# Antibody Fv contacts with the HMA domain of rice RGA5

A lysine near the start of a helix marks this site on the HMA domain of RGA5, a disease resistance protein from Oryza sativa subsp. japonica. Around it lie further lysines, a patch of alanine, methionine and leucine, and a neighboring strand.

Target sequence: RTKIVVKVHMPCGKSRAKAMALAASVNGVDSVEITGEDKDRLVVVGRGIDPVRLVALLREKCGLAELLMV

Starting Fv: VH: QVQLQESGAGLVKPSETLSLTCGVAGGSIRYRIWSWIRQPPGKGLEWIGEIFGNIYTSYNPSLKSRVTISVDTSKSQFSLKLSSVTAADTAVYYCARGAFSGGGLMTLGYWGQGTLVTVSS VL: DIQMTQSPSILSASVGDRVTITCRASQSINNELAWYQQKPGKAPTLVIYDASKLASGVPSRFSGTESGTEFTLTISSLQPDDFATYYCQQDYDDPDTFGQGTKLEIK

Folding the sequences together gives this model.
Amino acid sequence: RTKIVVKVHMPCGKSRAKAMALAASVNGVDSVEITGEDKDRLVVVGRGIDPVRLVALLREKCGLAELLMV
Amino acid sequence: QVQLQESGAGLVKPSETLSLTCGVAGGSIRYRIWSWIRQPPGKGLEWIGEIFGNIYTSYNPSLKSRVTISVDTSKSQFSLKLSSVTAADTAVYYCARGAFSGGGLMTLGYWGQGTLVTVSS
Amino acid sequence: DIQMTQSPSILSASVGDRVTITCRASQSINNELAWYQQKPGKAPTLVIYDASKLASGVPSRFSGTESGTEFTLTISSLQPDDFATYYCQQDYDDPDTFGQGTKLEIK
């Protein structure tokens, strides 16, 4: 299993919902969780996840996205 | 393939509560934005509101005081309640979900067939 | 609230025609605009998302463009199946709003 953590700018409930829904759409994703004191860490767990595609989609729709852990 | 189906009473008396359920088949209800839209006969589309789990709910300000949207993950369904209805609430009601396969995140790529709810005494 | 104004309200055209439907937003919505097609008695179906991207299964004769706050749906060679009502929708800001619709009918 793969655990990916992406820092994403998600200032409100709508932006958090968008980020989670988008991440969950990527092939291989089993679960998505938001963590961190500022609620800016998207934790994505699954199998065979392409981290480049995940970050690219987040950057396209959610703005700044930074891969923190693969 | 994801399939959505509205269900509920087709006739509601004025001042009572309109209550509809959307059943979701062929896909997960988790991690999706679920929407309700209505269309009065012969008129355009009106967004009622949307929900994402227990994290986000948003309602059309014109309906906000009367509307509640909720999700039940154990039953793979989400619901609409609209209180204090009048004849102006007569419409076809649709449930919908955003699509990622051939559609955008917030755009409504999957729609139920719609159900007419008539408000009449 | 963001107002979405469609024009024309009714468009009469013949099979084979090139037709254009316009939707104007009252403020910037970036590319967060969708186009839907609806036939009588049926639910709407997604045609265009993100202003210009073709939804899965939609024929390539459909296209969308944007310029500032003005968005255009074009059908390059109208087919019998294309006679329907078309709605634009913005999802940039709450509440989501639809245009009033454009009925595309046979001349």
């Amino acid at each position: 299993r793969t655990k990916i953590v992406v820092k994403v700018h998600m200032p409100c409930g709508k932006s958090r919902a968008k980020a989670m829904a988008l991440a969950a759409s990527v092939n291989g994703v089993d679960s998505v969780e938001i963590t961190g004191e500022d609620k800016d860490r998207l934790v994505v767990v699954g199998r065979g996840i392409d981290p480049v595609r995940l970050v690219a989609l987040l950057r396209e729709k959610c703005g700044l996205a930074e891969l923190l852990m693969v | 393939q994801v399939q959505l189906q509205e269900s509920g009473a087709g006739l509601v008396k004025p001042s009572e509560t309109l209550s509809l359920t959307c059943g979701v088949a062929g896909g997960s209800i988790r991690y999706r934005i679920w929407s309700w839209i209505r269309q009065p006969p012969g008129k355009g589309l009106e967004w009622i509101g949307e929900i994402f789990g227990n994290i986000y709910t948003s309602y059309n300000p014109s309906l906000k005081s009367r509307v509640t949207i909720s999700v039940d993950t154990s039953k793979s369904q989400f619901s609409l309640k609209l209180s204090s209805v009048t004849a102006a609430d007569t419409a076809v009601y649709y449930c919908a979900r955003g699509a990622f396969s051939g559609g955008g995140l917030m755009t409504l790529g999957y729609w139920g067939q719609g159900t007419l709810v008539t408000v009449s005494s | 609230d963001i107002q979405m104004t469609q024009s024309p309200s009714i468009l009469s055209a013949s099979v084979g025609d090139r037709v254009t439907i316009t939707c104007r937003a009252s403020q910037s919505i970036n590319n967060e605009l969708a186009w839907y097609q609806q036939k009588p008695g049926k639910a709407p179906t997604l045609v265009i998302y993100d202003a210009s991207k073709l939804a899965s299964g939609v024929p390539s004769r459909f296209s969308g463009t944007e310029s500032g706050t003005e968005f255009t749906l074009t059908i390059s060679s109208l087919q019998p199946d294309d006679f329907a009502t078309y709605y634009c929708q913005q999802d940039y800001d709450d509440p989501d709003t639809f245009g009033q619709g454009t009925k595309l009918e046979i001349k």

All structures and binding outcomes here are computational estimates, and none has been measured. Numbering is sequential along each chain. Antibody residues carry VH or VL, and unprefixed residues belong to the target. Each trial is compared with the parent sequence, the best design so far.

## CDR-H3 and the lysine-bearing helix

Trial 1 puts isoleucine in place of VH Phe100, glycine in place of VL Asn30 and histidine in place of VL Pro95. Only the phenylalanine has steady contacts, with Ala21, Leu22 and Ser25. Introduced into the starting Fv, the replacements produce a predicted gain in binding and are carried forward. The isoleucine retains only Ser25, while Lys14 trades a salt bridge with VL Asp94 for a hydrogen bond to the VL Asp93 backbone. These contacts do not readily explain the gain.

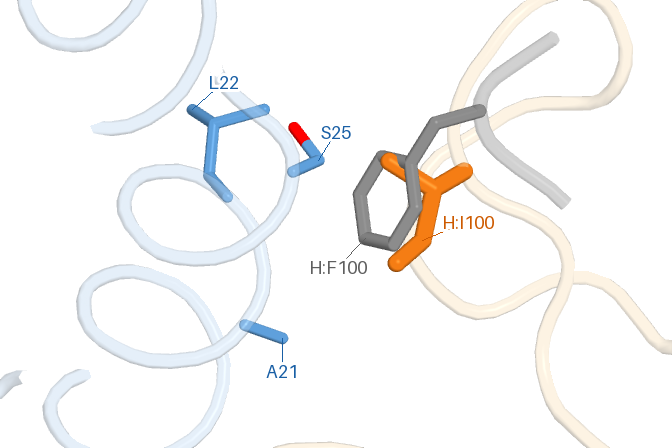
Isoleucine (orange) in place of VH Phe100 (gray), with target Ala21, Leu22 and Ser25 (blue). These views use one predicted model apiece and draw its polar contacts as dashes; the text follows the consensus of the predictions, so the two can differ.

Trial 2 puts phenylalanine in place of VH Tyr31, arginine in place of VH Tyr56, alanine in place of VH Gly103 and glycine in place of VH Met106. VH Tyr31 lies against Met20, Ala24, Ser31 and Val32, hydrogen-bonding to the Val32 backbone. VH Tyr56 covers Gly13, Lys14 and Ala17, and the methionine meets Lys14 and Lys18. If these replacements are applied, predicted binding falls sharply. The Val32 bond and most methionine contact disappear, and arginine brings positive charge beside Lys14. Each may contribute.

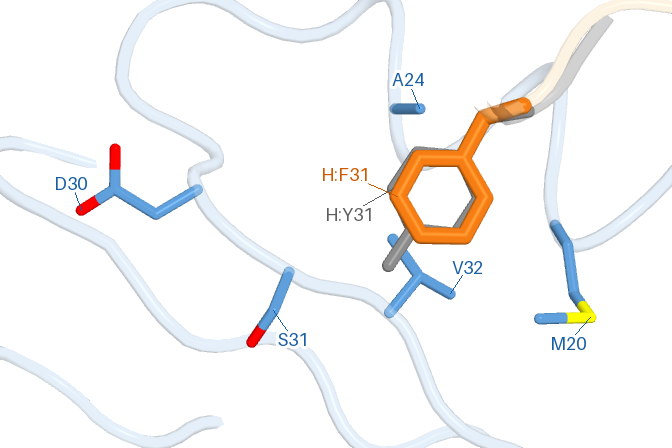
Phenylalanine in place of VH Tyr31, with Met20, Ala24 and Val32.

Trial 3 puts aspartate in place of VH Met106, aspartate in place of VL Glu32 and tryptophan in place of VL Asp91. The methionine touches Lys14 and Lys18, the glutamate pairs with Lys18, and the VL Asp91 backbone bonds to Lys14. For this combination, modelled binding worsens slightly. VH Asp106 pairs with both lysines and the tryptophan meets Lys18, but the shorter VL Asp32 makes no salt bridge and VH Tyr31 leaves Met20, perhaps outweighing those additions.

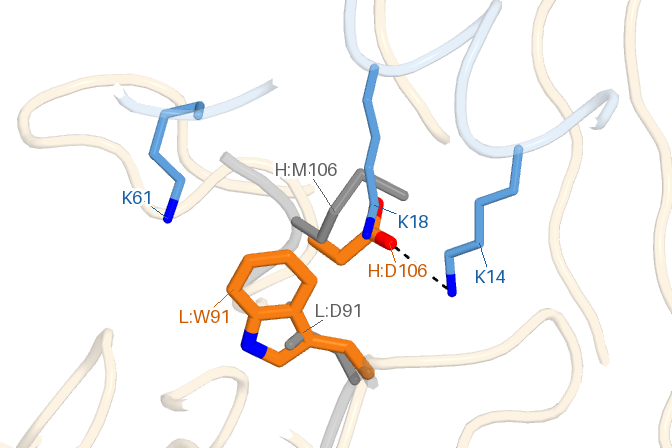
Aspartate in place of VH Met106 and tryptophan in place of VL Asp91, with Lys14, Lys18 and Lys61.

## The interface rim

Trial 4 puts histidine in place of VH Arg32, glycine in place of VH Thr107, leucine in place of VL Ala55 and serine in place of VL Asp93. The arginine grazes Ala21 and Ala24, the aspartate backbone bonds to Lys14, and the others lack steady contacts. With these replacements, the Fv is predicted to grip better and becomes the parent sequence. Serine keeps the backbone bond, VH Ile33 reaches Ala17 and the VL Asp91 backbone engages Lys18, although VH Met106 leaves both lysines. The benefit may come indirectly, through loop positioning.

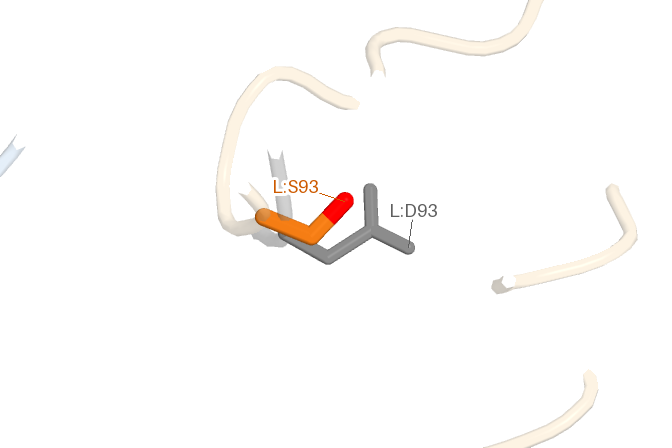
Serine in place of VL Asp93, with no target residue near enough to draw.

Trial 5 puts leucine in place of VH Trp34, alanine in place of VH Gly103, asparagine in place of VL Gly30 and aspartate in place of VL Ser93. VH Gly103 skims Leu22, Arg53, Leu57 and Glu60, and the serine backbone bonds to Lys14. The computed consequence is preserved binding, and the parent sequence stands. Alanine remains peripheral and the Lys14 bond persists, presumably because it needs no particular side chain.

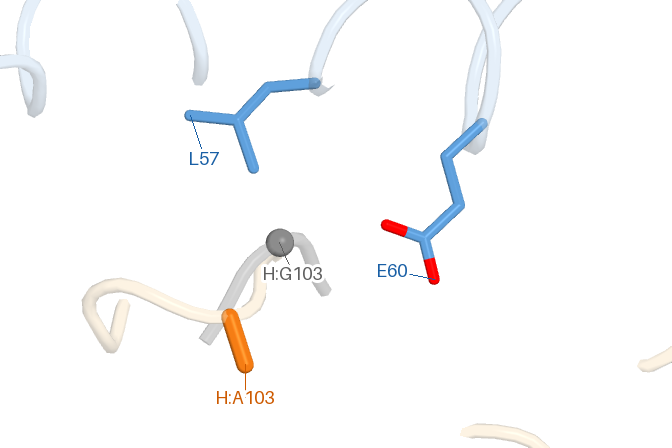
Alanine in place of VH Gly103, with Leu57 and Glu60.

## CDR-H2 and the helix face

Trial 6 puts leucine in place of VH Phe52, phenylalanine in place of VL Asp50, glutamate in place of VL Asp91 and tyrosine in place of VL Asp94. VH Phe52 covers Ala17, Met20 and Ala21, and VL Asp50 pairs with Lys61. The VL Asp91 backbone bonds to Lys14 and Lys18, while VL Asp94 brushes Cys12 and Lys14. Introduced into the parent sequence, the set produces a large predicted loss. The complex cannot be modelled reliably, so the cause is uncertain.

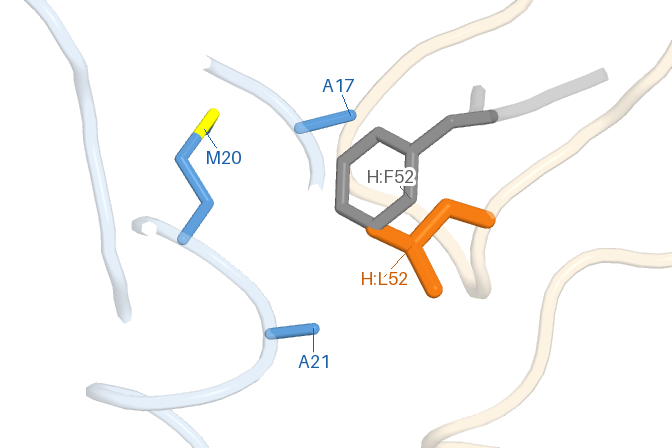
Leucine in place of VH Phe52, with Ala17, Met20 and Ala21.

Trial 7 puts arginine in place of VH Tyr56, which covers Gly13, Lys14 and Ala17, and alanine in place of the peripheral VH Gly103. If both are applied, binding is expected to go down. Arginine loses Ala17 and sits near Lys14, which loses its bonds to the VL Asp91 and VL Ser93 backbones. Charge repulsion is plausible, since the alanine appears tolerated in trial 5, though neither replacement is tested alone.

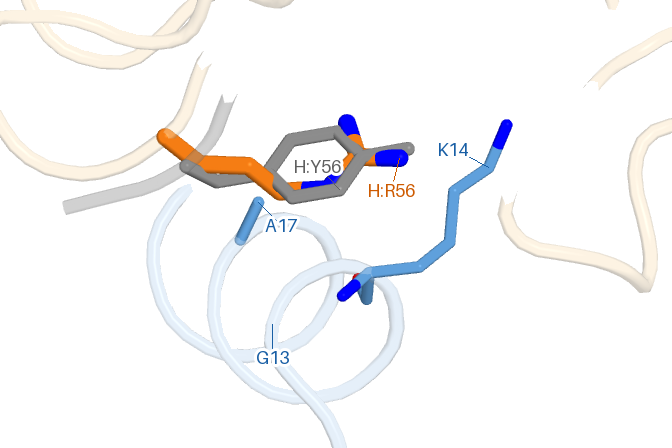
Arginine in place of VH Tyr56, with Gly13, Lys14 and Ala17.

Trial 8 puts methionine in place of VH Ile55, threonine in place of VL Ser52 and asparagine in place of VL Ser93. The isoleucine grazes Ala17 and Met20, and the VL Ser93 backbone bonds to Lys14. Here predicted binding holds, and the parent sequence stays. The backbone bond survives and methionine settles against Arg16, Ala17 and Met20, but VH Tyr56 loses Ala17.

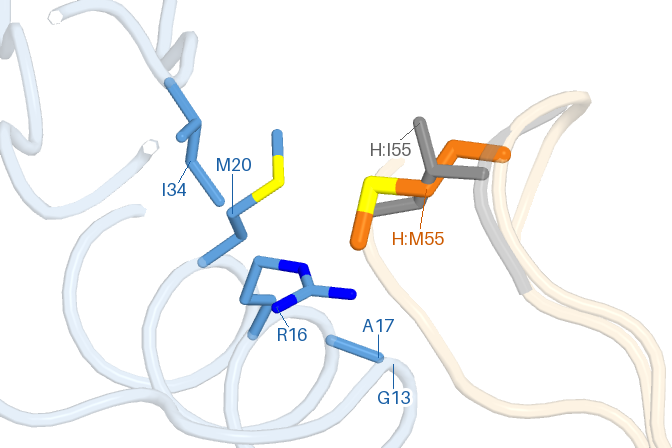
Methionine in place of VH Ile55, with Arg16, Ala17 and Met20.

Trial 9 again puts methionine in place of the lightly engaged VH Ile55, now with serine in place of VH Arg30, which has no steady contact. With this pair, the modelled Fv grips about the same, and neither is kept. Methionine makes the same contacts without displacing VH Tyr56, suggesting that extra packing here adds little.

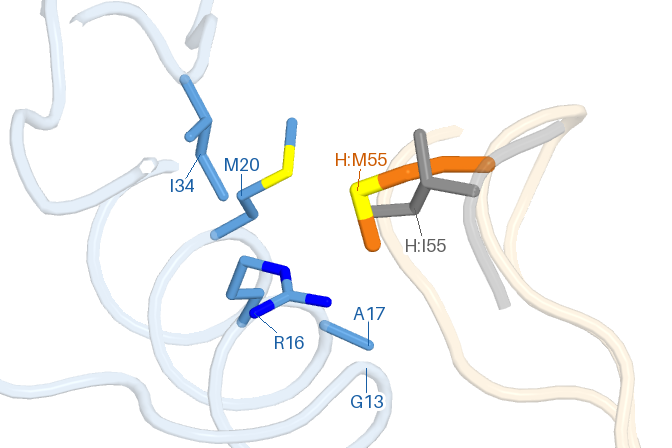
Methionine in place of VH Ile55, with Gly13, Arg16, Ala17 and Met20.

## CDR-H1 and the strand

Trial 10 puts leucine in place of VH Tyr31, valine in place of VH Ile33, leucine in place of VH Phe52 and tyrosine in place of VH Ile55. Together the original residues span Ala17, Met20, Ala21, Ala24, Ser31 and Val32. The predicted consequence is greatly weakened binding. The Fv shifts, with VH Leu31 retaining only Ala24 and VH Leu52 only Met20. The smaller side chains probably cover this alanine-rich face less well than rings.

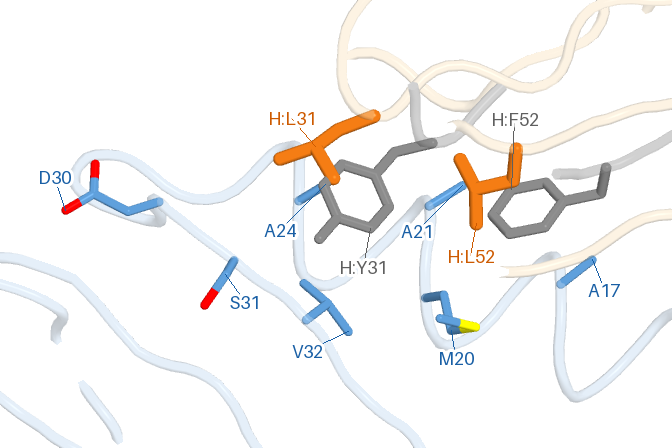
Leucines in place of VH Tyr31 and VH Phe52, with Ala17, Met20, Ala21, Ala24 and Val32.

Trial 11 puts valine in place of VH Tyr31, threonine in place of VH Gly104 and aspartate in place of VL Asn31. The tyrosine bridges helix and strand, the glycine brushes Leu22, and the asparagine brushes Lys61. Introduced together, they produce a large loss in computed binding. Valine touches only Ala24 while the other two remain marginal, so lost reach to Met20 and the strand is a likely cause.

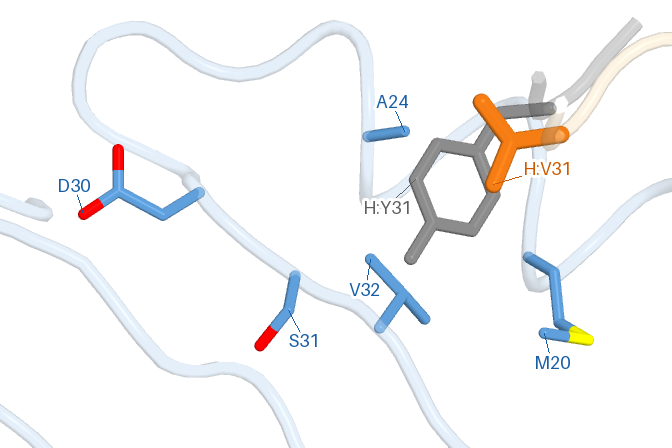
Valine in place of VH Tyr31, with Met20, Ala24, Ser31 and Val32.

## The CDR-H3 tip and the tyrosine contacts

Trial 12 puts leucine in place of VH Ile100, serine in place of VH Gly103 and phenylalanine in place of VH Gly104. The isoleucine meets Ala21 and Ser25, and both glycines skim the Leu22 region. For this set, predicted binding holds, leaving the parent sequence unchanged. Phenylalanine rests on Leu22, Leu57 and Glu60 while the other two disengage, possibly an even exchange.

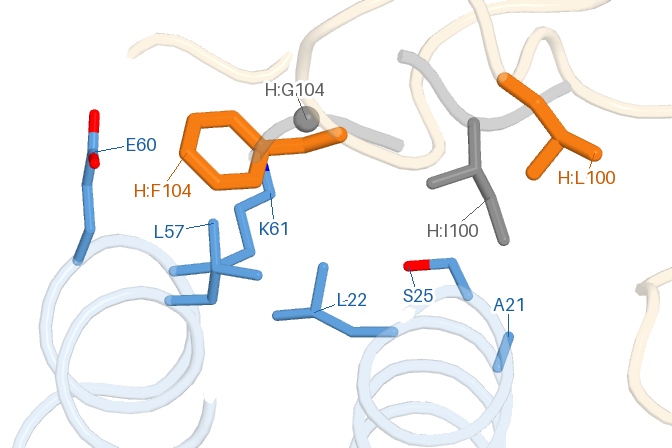
Phenylalanine in place of VH Gly104 and leucine in place of VH Ile100, with Ala21, Leu22, Ser25, Leu57 and Glu60.

Trial 13 puts arginine in place of VH Tyr56, alanine in place of the peripheral VH Gly103 and serine in place of VL Asp96. The tyrosine lies against Lys14, and the aspartate forms a salt bridge to it. With these replacements, the Fv is predicted to grip worse. Serine loses that bridge, although VL Asp91 supplies another. Arginine again sits beside Lys14, consistent with repulsion.

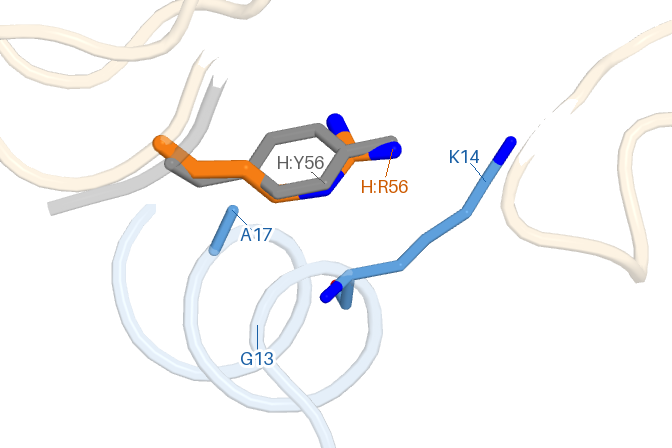
Arginine in place of VH Tyr56, with Gly13, Lys14 and Ala17.

Trial 14 puts glutamate in place of VH Gly104, which grazes Leu22, and leucine in place of VH Met106, which now lacks steady contact. The computed consequence is slightly strengthened binding, and both are carried forward. Neither gains a contact, while Lys61 switches its salt bridge from VL Asp50 to VL Glu32. The contacts leave this small gain unexplained.

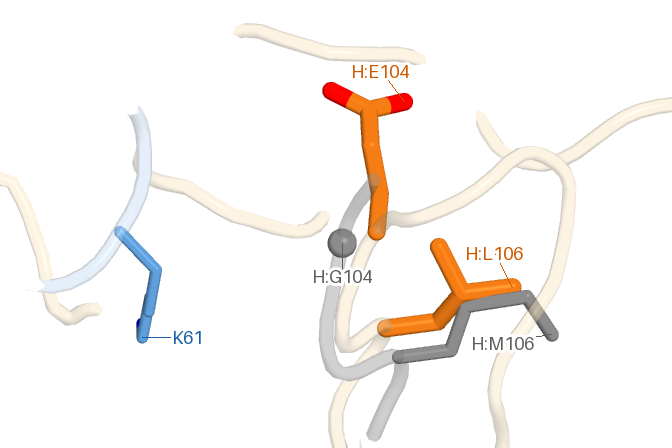
Glutamate in place of VH Gly104 and leucine in place of VH Met106, with Lys61.

Trial 15 puts phenylalanine in place of VH Tyr31, which bonds to the Val32 backbone, and aspartate in place of VL Ser93, whose backbone bonds to Lys14. If both are applied, predicted binding goes down. Aspartate keeps its bond, but phenylalanine loses both the Val32 bond and Met20. The missing hydroxyl is the likelier cause, although the aspartate may contribute.

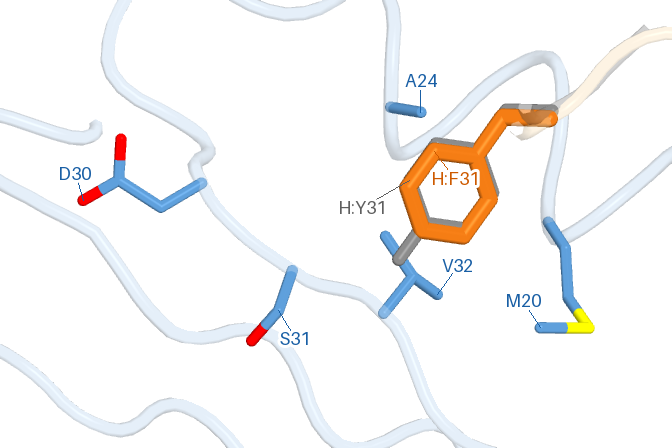
Phenylalanine in place of VH Tyr31, with Met20, Ala24, Ser31 and Val32.

## The whole interface

The best design combines trials 1, 4 and 14 and is predicted to bind far better than the starting Fv, with a confidently modelled interface.

Final Fv: VH: QVQLQESGAGLVKPSETLSLTCGVAGGSIRYHIWSWIRQPPGKGLEWIGEIFGNIYTSYNPSLKSRVTISVDTSKSQFSLKLSSVTAADTAVYYCARGAISGGELLGLGYWGQGTLVTVSS VL: DIQMTQSPSILSASVGDRVTITCRASQSIGNELAWYQQKPGKAPTLVIYDASKLLSGVPSRFSGTESGTEFTLTISSLQPDDFATYYCQQDYSDHDTFGQGTKLEIK

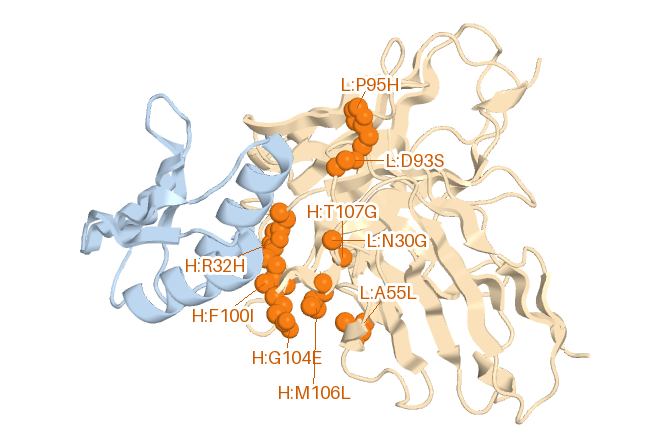
The final complex, with the target pale blue, the Fv pale orange and side chains that differ from the start as orange spheres.

The predictions favor aromatic coverage of the helix: VH Tyr31 reaching the Val32 backbone, VH Phe52 over Ala17, Met20 and Ala21, and VH Tyr56 against Gly13, Lys14 and Ala17. Aliphatic VH Ile33, VH Ile55, VH Ile100 and VH Leu105 complete the packing. They also favor acidic partners for the lysines: VH Glu50 and VL Asp96 for Lys14, VL Asp91 for Lys18, and VL Glu32 for Lys18 and Lys61, supported by CDR-L3 backbone hydrogen bonds.

Because replacements come in groups, individual preferences remain inferences. The predictions argue against losing the ring or hydroxyl of VH Tyr31, shrinking VH Phe52, or placing positive charge beside Lys14, and they show no clear reward for extra hydrophobic contact at VH positions 55 and 104.